Interviewer: What is the target?

Designer: An S-protein homolog from Linum, possibly just one domain of it. The binder is a nanobody of 118 residues. Every structure and outcome we discuss is computed, and nothing has been measured.

Interviewer: The target sequence is: MTRSKPAVSQAKLLVTVTLATILFMARPTIQRTACVRNDLSDRILIVHCRSADDNLHAHLLDVKANISWSFNDNSELVRLTFFRCRLAVEDKRLSFNAYYQGTDIGGYDIEWSVRDDGVYLVTGDGNVESSPRQEWN

The starting nanobody, numbered sequentially rather than by an antibody scheme, is: QVKLEESGGGLVQAGGSLRLSCAASGRTFSTLIMGWFRQTPGKERELVAAIGRSGRSTHYADSVKGRFTISRDNAKSTVYLQMNSLKPEDTAVYYCAALTDNLIWDYWGPGTQVTVSS

Structure prediction before any mutation:
Amino acid sequence: MTRSKPAVSQAKLLVTVTLATILFMARPTIQRTACVRNDLSDRILIVHCRSADDNLHAHLLDVKANISWSFNDNSELVRLTFFRCRLAVEDKRLSFNAYYQGTDIGGYDIEWSVRDDGVYLVTGDGNVESSPRQEWN
Amino acid sequence: QVKLEESGGGLVQAGGSLRLSCAASGRTFSTLIMGWFRQTPGKERELVAAIGRSGRSTHYADSVKGRFTISRDNAKSTVYLQMNSLKPEDTAVYYCAALTDNLIWDYWGPGTQVTVSS
């Protein structure tokens, strides 16, 4: 298991309501997790993921190993949180968007399965999508 | 820039052991994925073993699993290959190599000869 630095956004919120039952609300920081797993049949995977604020550096993953990292969305709308990963298997290369705030790959727990024919998104029920989101070139 | 230099090669009888070392200088060693490759005449270099930045993740070619151990000492900027139970088929020039965030083995040592006699 590898550890990584999250992208940090701060939520700021103060709402004051004067009633008999008053709730002080602070805007929560949304914490997310992304994961890339080597599901290749018999080869190592080298993976480098990064965002504008965080470089996770290259990691060597044997079969069934993964890299995972936690982060928060940026609070600045002009700098949406975005992680892109580059993959290498022997001479083959592949790049894909591992997380993009506000899209279908912008969930709370994003898991990617790297397979012999490409990179697959794992759905929330643990099933792998029927087609790869990105094929090896 | 990274400069790599291997040492510890030589002649050994089958069944014997050798320990290769690779000293790295220049770039921060702890950011590098390190590997040992070997090459016999007329063949392409093959990956023998690789080790991740922290030393926790490793990989071995099937032909050397259980006999070779890759390790690293980040404080000394050195990667090692312990080769046990050597066979004549292990005879080759062994190269230390480094891979950076561009995911290419860009840096190579000059190589060290390992010869295993029967």

Where is the site?

Designer: It spans the target's strand residues Ile46, His48, His59, Leu60, Asp62, Arg86, Leu87, Ala88 and Arg93, and its loop residues Ile44, Asn55, Leu56, His57 and Ala58. That mixes hydrophobic side chains with histidines and charged groups.

Interviewer: The first mutant changes the binder's isoleucine 33 to tryptophan and histidine 59 to valine. What do the original residues touch?

Designer: Ile33, in CDR1, rests against the target's Ala58, His59 and Leu60, while the binder's own His59, in CDR2, meets target Ile44. Computed binding goes down sharply, and no reliable pose emerges. Tryptophan may be too bulky, but the substitutions cannot be judged separately. The starting design remains the parent sequence, on which the next mutant is built.

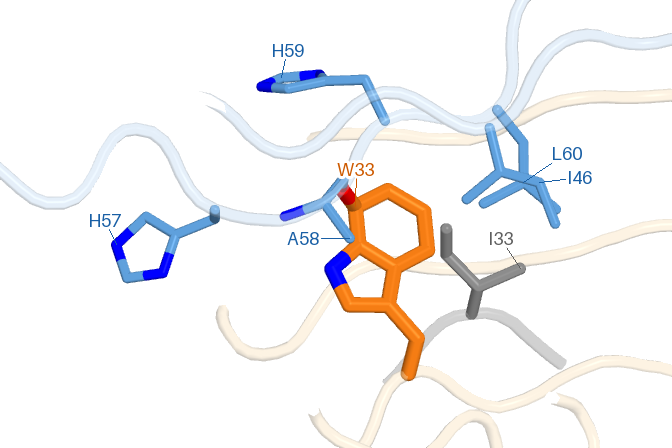
Isoleucine 33 to tryptophan beside target Ile46, His57, Ala58, His59 and Leu60, with the old side chain gray, the new one orange and the target blue. These views use one predicted model apiece and draw its polar contacts as dashes; the description keeps to bonds found in a majority of the models.

Interviewer: What about arginine 56 to aspartate with threonine 100 to glycine?

Designer: Arg56, in CDR2, has no lasting contact, and Thr100, in CDR3, only grazes target Ala58. The pair is predicted to be harmless, but with no gain it is not kept. Neither new residue engages the target. Binder Leu103 reaches Ile46, while binder Asp101 loses contacts with His48 and Asn55, so gains and losses may cancel.

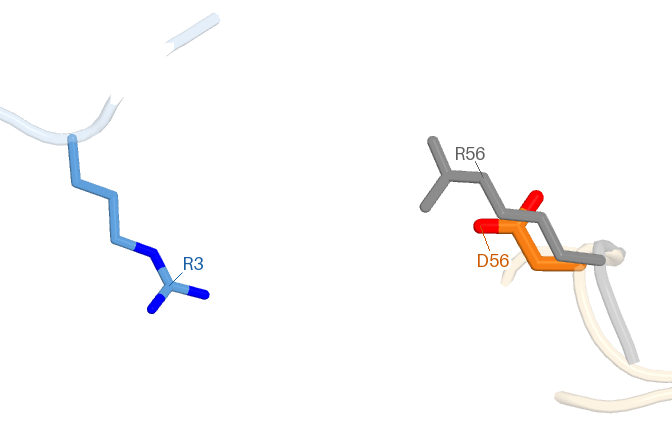
Arginine 56 to aspartate, with target Arg3.

Interviewer: And glycine 55 to proline with arginine 56 to glycine?

Designer: Neither CDR2 residue holds onto the target. This mutant ranks higher and becomes the parent sequence. The new residues make no consistent contact either, but binder Ile33 now also reaches target Ile46. Proline followed by glycine often suits a tight turn, so the pair may steady the loop, though neither can be credited alone.

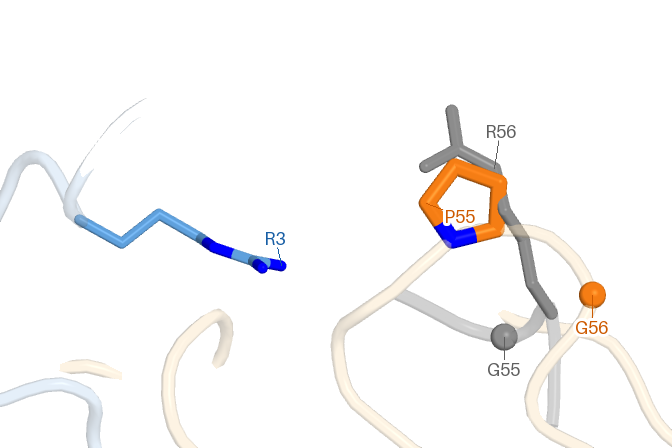
Glycine 55 to proline and arginine 56 to glycine, with target Arg3.

Interviewer: Next is isoleucine 33 to threonine with aspartate 101 to asparagine.

Designer: Ile33 covers target Ile46, Ala58, His59 and Leu60. Asp101 lies against His48 and His57, and hydrogen-bonds to Asn55, His57 and the Ala58 backbone. Its own backbone bonds to His48 and Arg86.

The mutant ranks far lower, and the nanobody adopts a different pose. Thr33 hydrogen-bonds to target Asp62, and Asn101 has no stable partner. Losing hydrophobic surface, losing the negative charge, or both could be responsible.

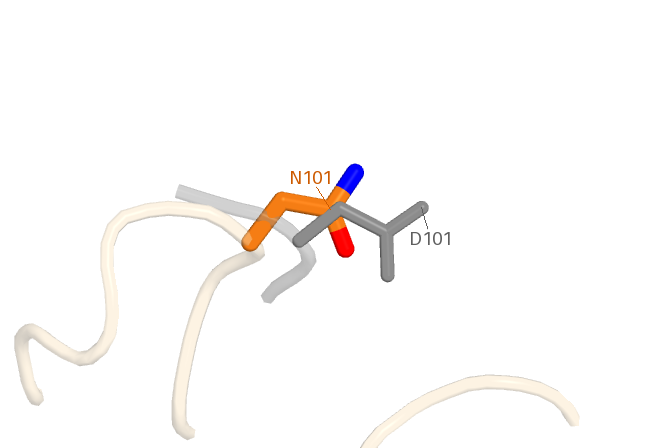
Aspartate 101 to asparagine, with the old binder laid onto the new pose and no target residue close enough to draw.

Interviewer: What does isoleucine 33 to tyrosine do by itself?

Designer: It replaces the side chain nestled among target Ile46, Ala58, His59 and Leu60, and is predicted to be very harmful. The complex can no longer be modelled with confidence. A large ring with a polar tip probably fits poorly in the space that isoleucine fills.

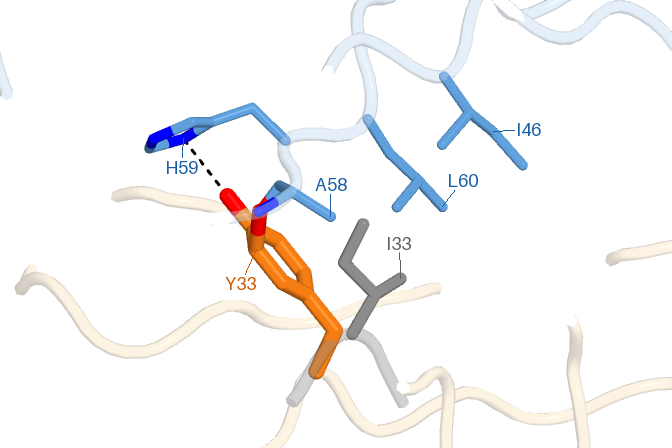
Isoleucine 33 to tyrosine, with target Ile46, Ala58, His59 and Leu60.

Interviewer: How about asparagine 102 to serine, in CDR3?

Designer: Asn102 just brushes target Arg86. Computed binding goes up, and Ser102 joins the parent sequence. Serine touches Arg86 just as lightly. Elsewhere, binder Ala50 gains contact with Leu60, and Asp101 loses its backbone hydrogen bond to His48. The smaller residue may let the nanobody settle differently, an indirect effect.

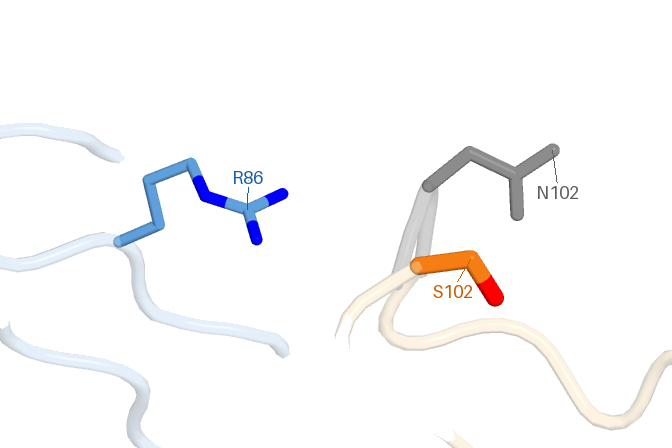
Asparagine 102 to serine, with target Arg86.

Interviewer: And isoleucine 104 to leucine?

Designer: Ile104 has only a glancing contact with target Arg93. The ranking is about level, so isoleucine stays. Leucine makes the same faint contact, which suggests that the branching of this peripheral side chain matters little.

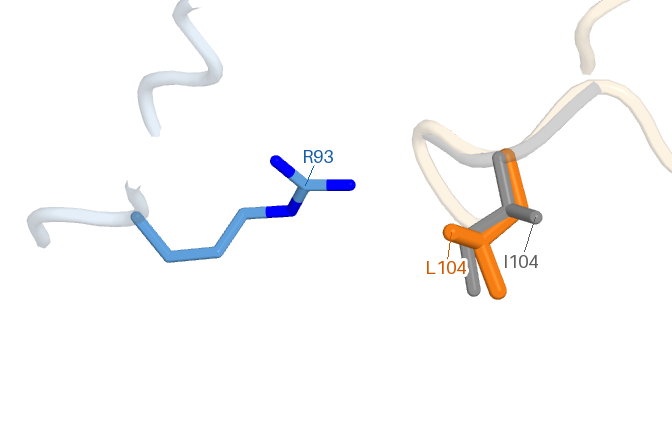
Isoleucine 104 to leucine, with target Arg93.

Interviewer: What happens with threonine 100 to tyrosine?

Designer: Thr100 sits at the edge of target Ala58. This mutant ranks lower. Tyrosine does lean against His57, but binder Ile33 loses Ile46 and binder Ala50 loses Leu60. The ring may win its contact at the cost of hydrophobic packing elsewhere.

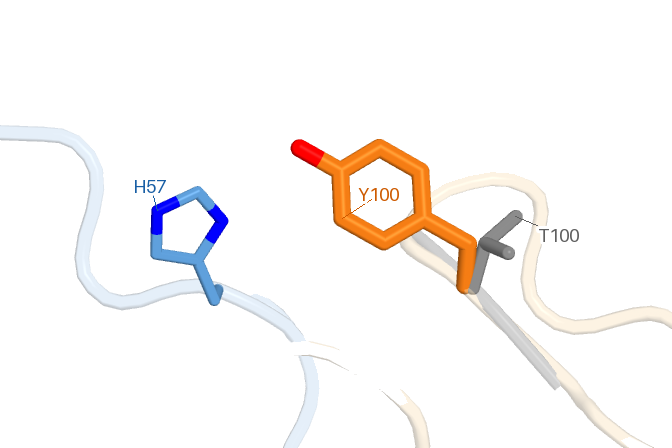
Threonine 100 to tyrosine, with target His57.

Interviewer: Over in CDR1, what about serine 30 to alanine?

Designer: Ser30 makes no regular contact with the target. Computed binding is essentially unchanged, and the substitution is not kept. Alanine finds no partner either, so the hydroxyl appears to contribute little.

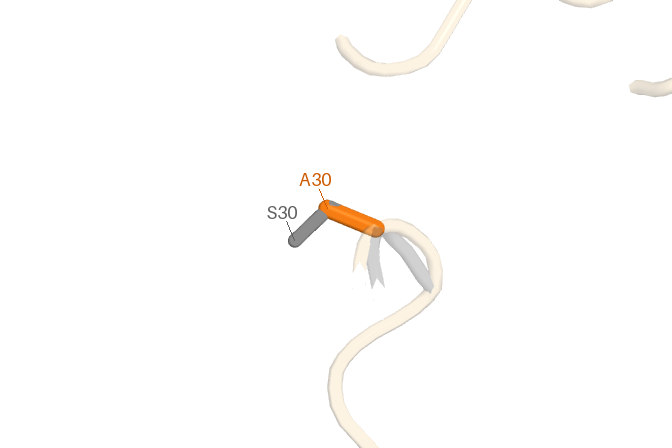
Serine 30 to alanine, with no target residue close enough to draw.

Interviewer: And leucine 103 to lysine?

Designer: Leu103 tucks against target His48, Arg86 and Ala88, and its backbone hydrogen-bonds to Arg93. Computed binding goes down steeply, leaving no trustworthy pose. Leucine can rest on the nonpolar parts of those side chains, whereas lysine would bring a positive charge close to the arginines. Repulsion and lost packing are both plausible causes.

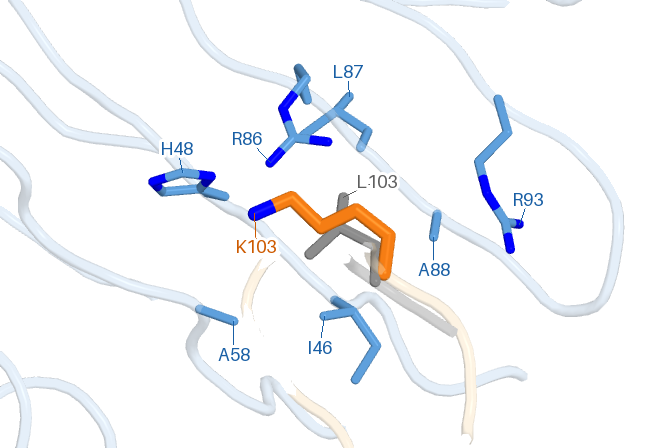
Leucine 103 to lysine, laid onto the earlier design's pose, with target Ile46, His48, Ala58, Arg86, Leu87, Ala88 and Arg93.

Interviewer: Now glycine 52 to proline with glycine 56 to lysine.

Designer: Gly52 skims target Leu60, and Gly56 has no lasting contact. Together the substitutions are predicted to be very harmful. Neither new residue engages the target. Binder Ser57 loses its hydrogen bond to the Leu60 backbone, Ala50 loses Leu60 too, and Ile33 loses Ile46. Removing both glycines may distort CDR2, but the effect cannot be assigned to either.

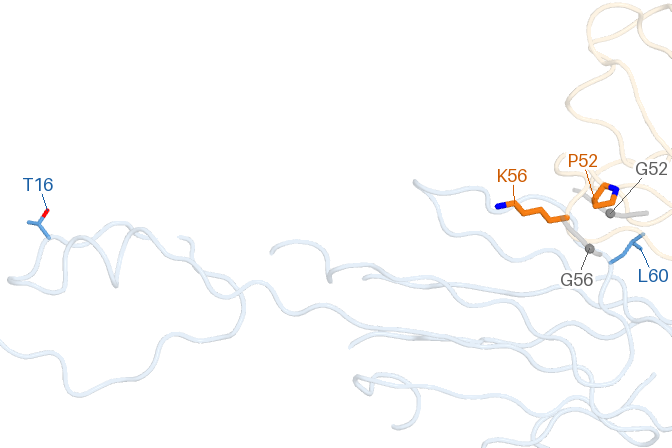
Glycine 52 to proline and glycine 56 to lysine, with target Thr16 and Leu60.

Interviewer: How does threonine 100 to serine fare?

Designer: It removes a methyl group from the residue grazing target Ala58, and computed binding goes down. Serine has no consistent contact, and binder Ala50 slips off Leu60. Since tyrosine also ranks lower, simply enlarging or trimming this side chain does not seem to help.

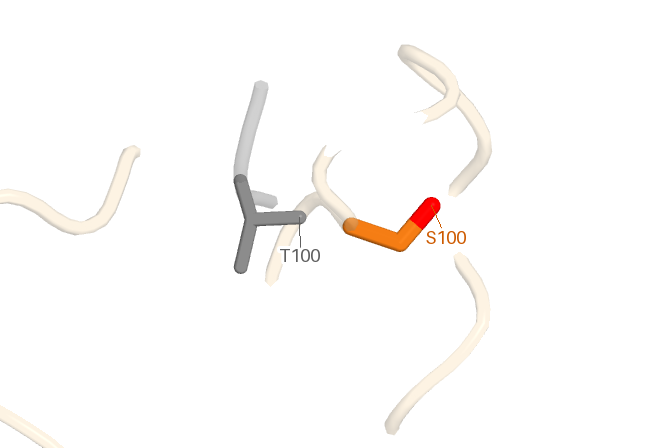
Threonine 100 to serine, with no target residue close enough to draw.

Interviewer: What of isoleucine 51 to tyrosine, in CDR2?

Designer: Ile51 is in marginal contact with target Leu60. The substitution is predicted to be harmless, though no better, so the parent sequence stands. Tyrosine keeps that light touch, while binder Ala50 loses Leu60. Evidently that loss need not lower the ranking.

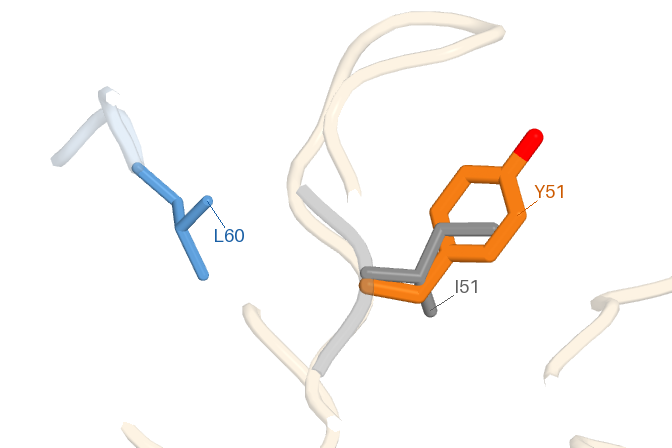
Isoleucine 51 to tyrosine, with target Leu60.

Interviewer: And threonine 100 to leucine?

Designer: Again the starting point is threonine's faint contact with target Ala58. The mutant ranks below the parent sequence. Leucine only brushes Ala58 too, and binder Leu103 loses His48. The added hydrophobic bulk seems to find nothing to fill and may unsettle CDR3.

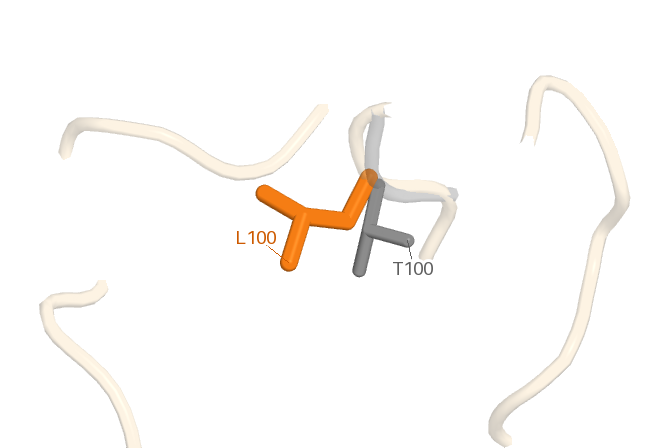
Threonine 100 to leucine, with no target residue close enough to draw.

Interviewer: What about isoleucine 33 to methionine?

Designer: Ile33 spans target Ile46, Ala58, His59 and Leu60. This mutant ranks much lower. Methionine keeps Ala58, His59 and Leu60 but misses Ile46, even as binder Arg53 gains a hydrogen bond to the Ala58 backbone. Hydrophobicity alone appears insufficient. Taken with tyrosine, this suggests that isoleucine's compact, branched shape matters.

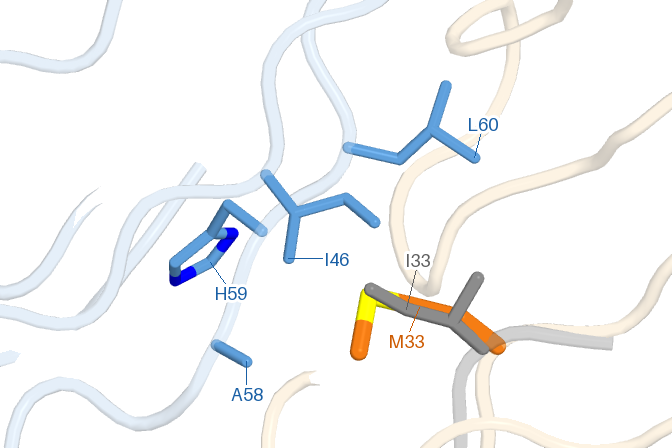
Isoleucine 33 to methionine, with target Ile46, Ala58, His59 and Leu60.

Interviewer: And threonine 100 to aspartate?

Designer: Thr100 still has only its slight contact with target Ala58. Aspartate is predicted to be helpful and is carried forward. It touches Ala58 just as lightly, while binder Thr31 gains contact with His57. A negative charge may suit a site rich in histidine and arginine, something tyrosine, serine and leucine cannot offer. No salt bridge appears, however, so the contacts leave that unconfirmed.

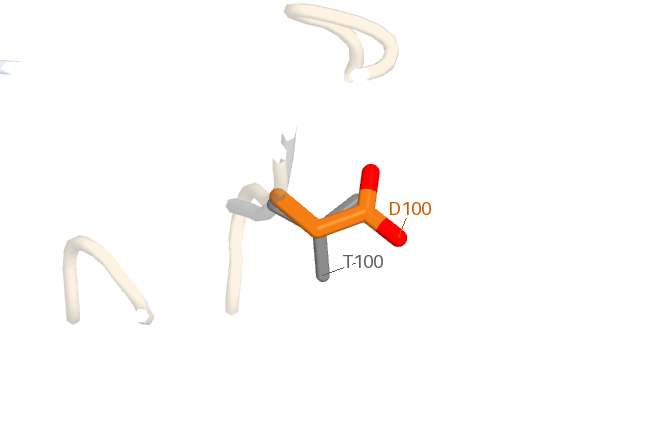
Threonine 100 to aspartate, with no target residue close enough to draw.

Interviewer: Which design is best overall?

Designer: That last mutant, carrying Pro55, Gly56, Asp100 and Ser102. It ranks far higher than the start, and its interface is predicted with confidence.

Its sequence is: QVKLEESGGGLVQAGGSLRLSCAASGRTFSTLIMGWFRQTPGKERELVAAIGRSPGSTHYADSVKGRFTISRDNAKSTVYLQMNSLKPEDTAVYYCAALDDSLIWDYWGPGTQVTVSS

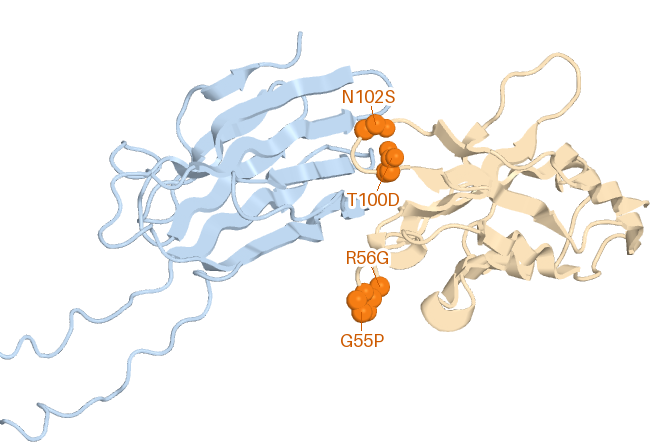
The final complex, with the target pale blue, the binder pale orange and the side chains that differ from the start as orange spheres.

Interviewer: So what does this target want from a binder?

Designer: The predictions favor a closely fitted hydrophobic core with a polar anchor beside it. Binder position 33 suits isoleucine, against target Ile46, Ala58, His59 and Leu60. Position 103 suits leucine, against His48, Arg86 and Ala88. Asp101 supplies hydrogen bonds to Asn55, His57, Ala58 and Arg86, although it is never changed alone.

In supporting roles, binder Leu99 meets Ile46, Ala50 and Ser57 meet Leu60, Thr31 and Arg53 meet His57, and His59 meets Ile44 and Asp62.

The predicted gains come from the margins: proline and glycine together at 55 and 56, aspartate at 100, and serine at 102. The predictions argue against an aromatic ring or methionine at 33, lysine at 103, tyrosine, leucine or serine at 100, and proline at 52 combined with lysine at 56.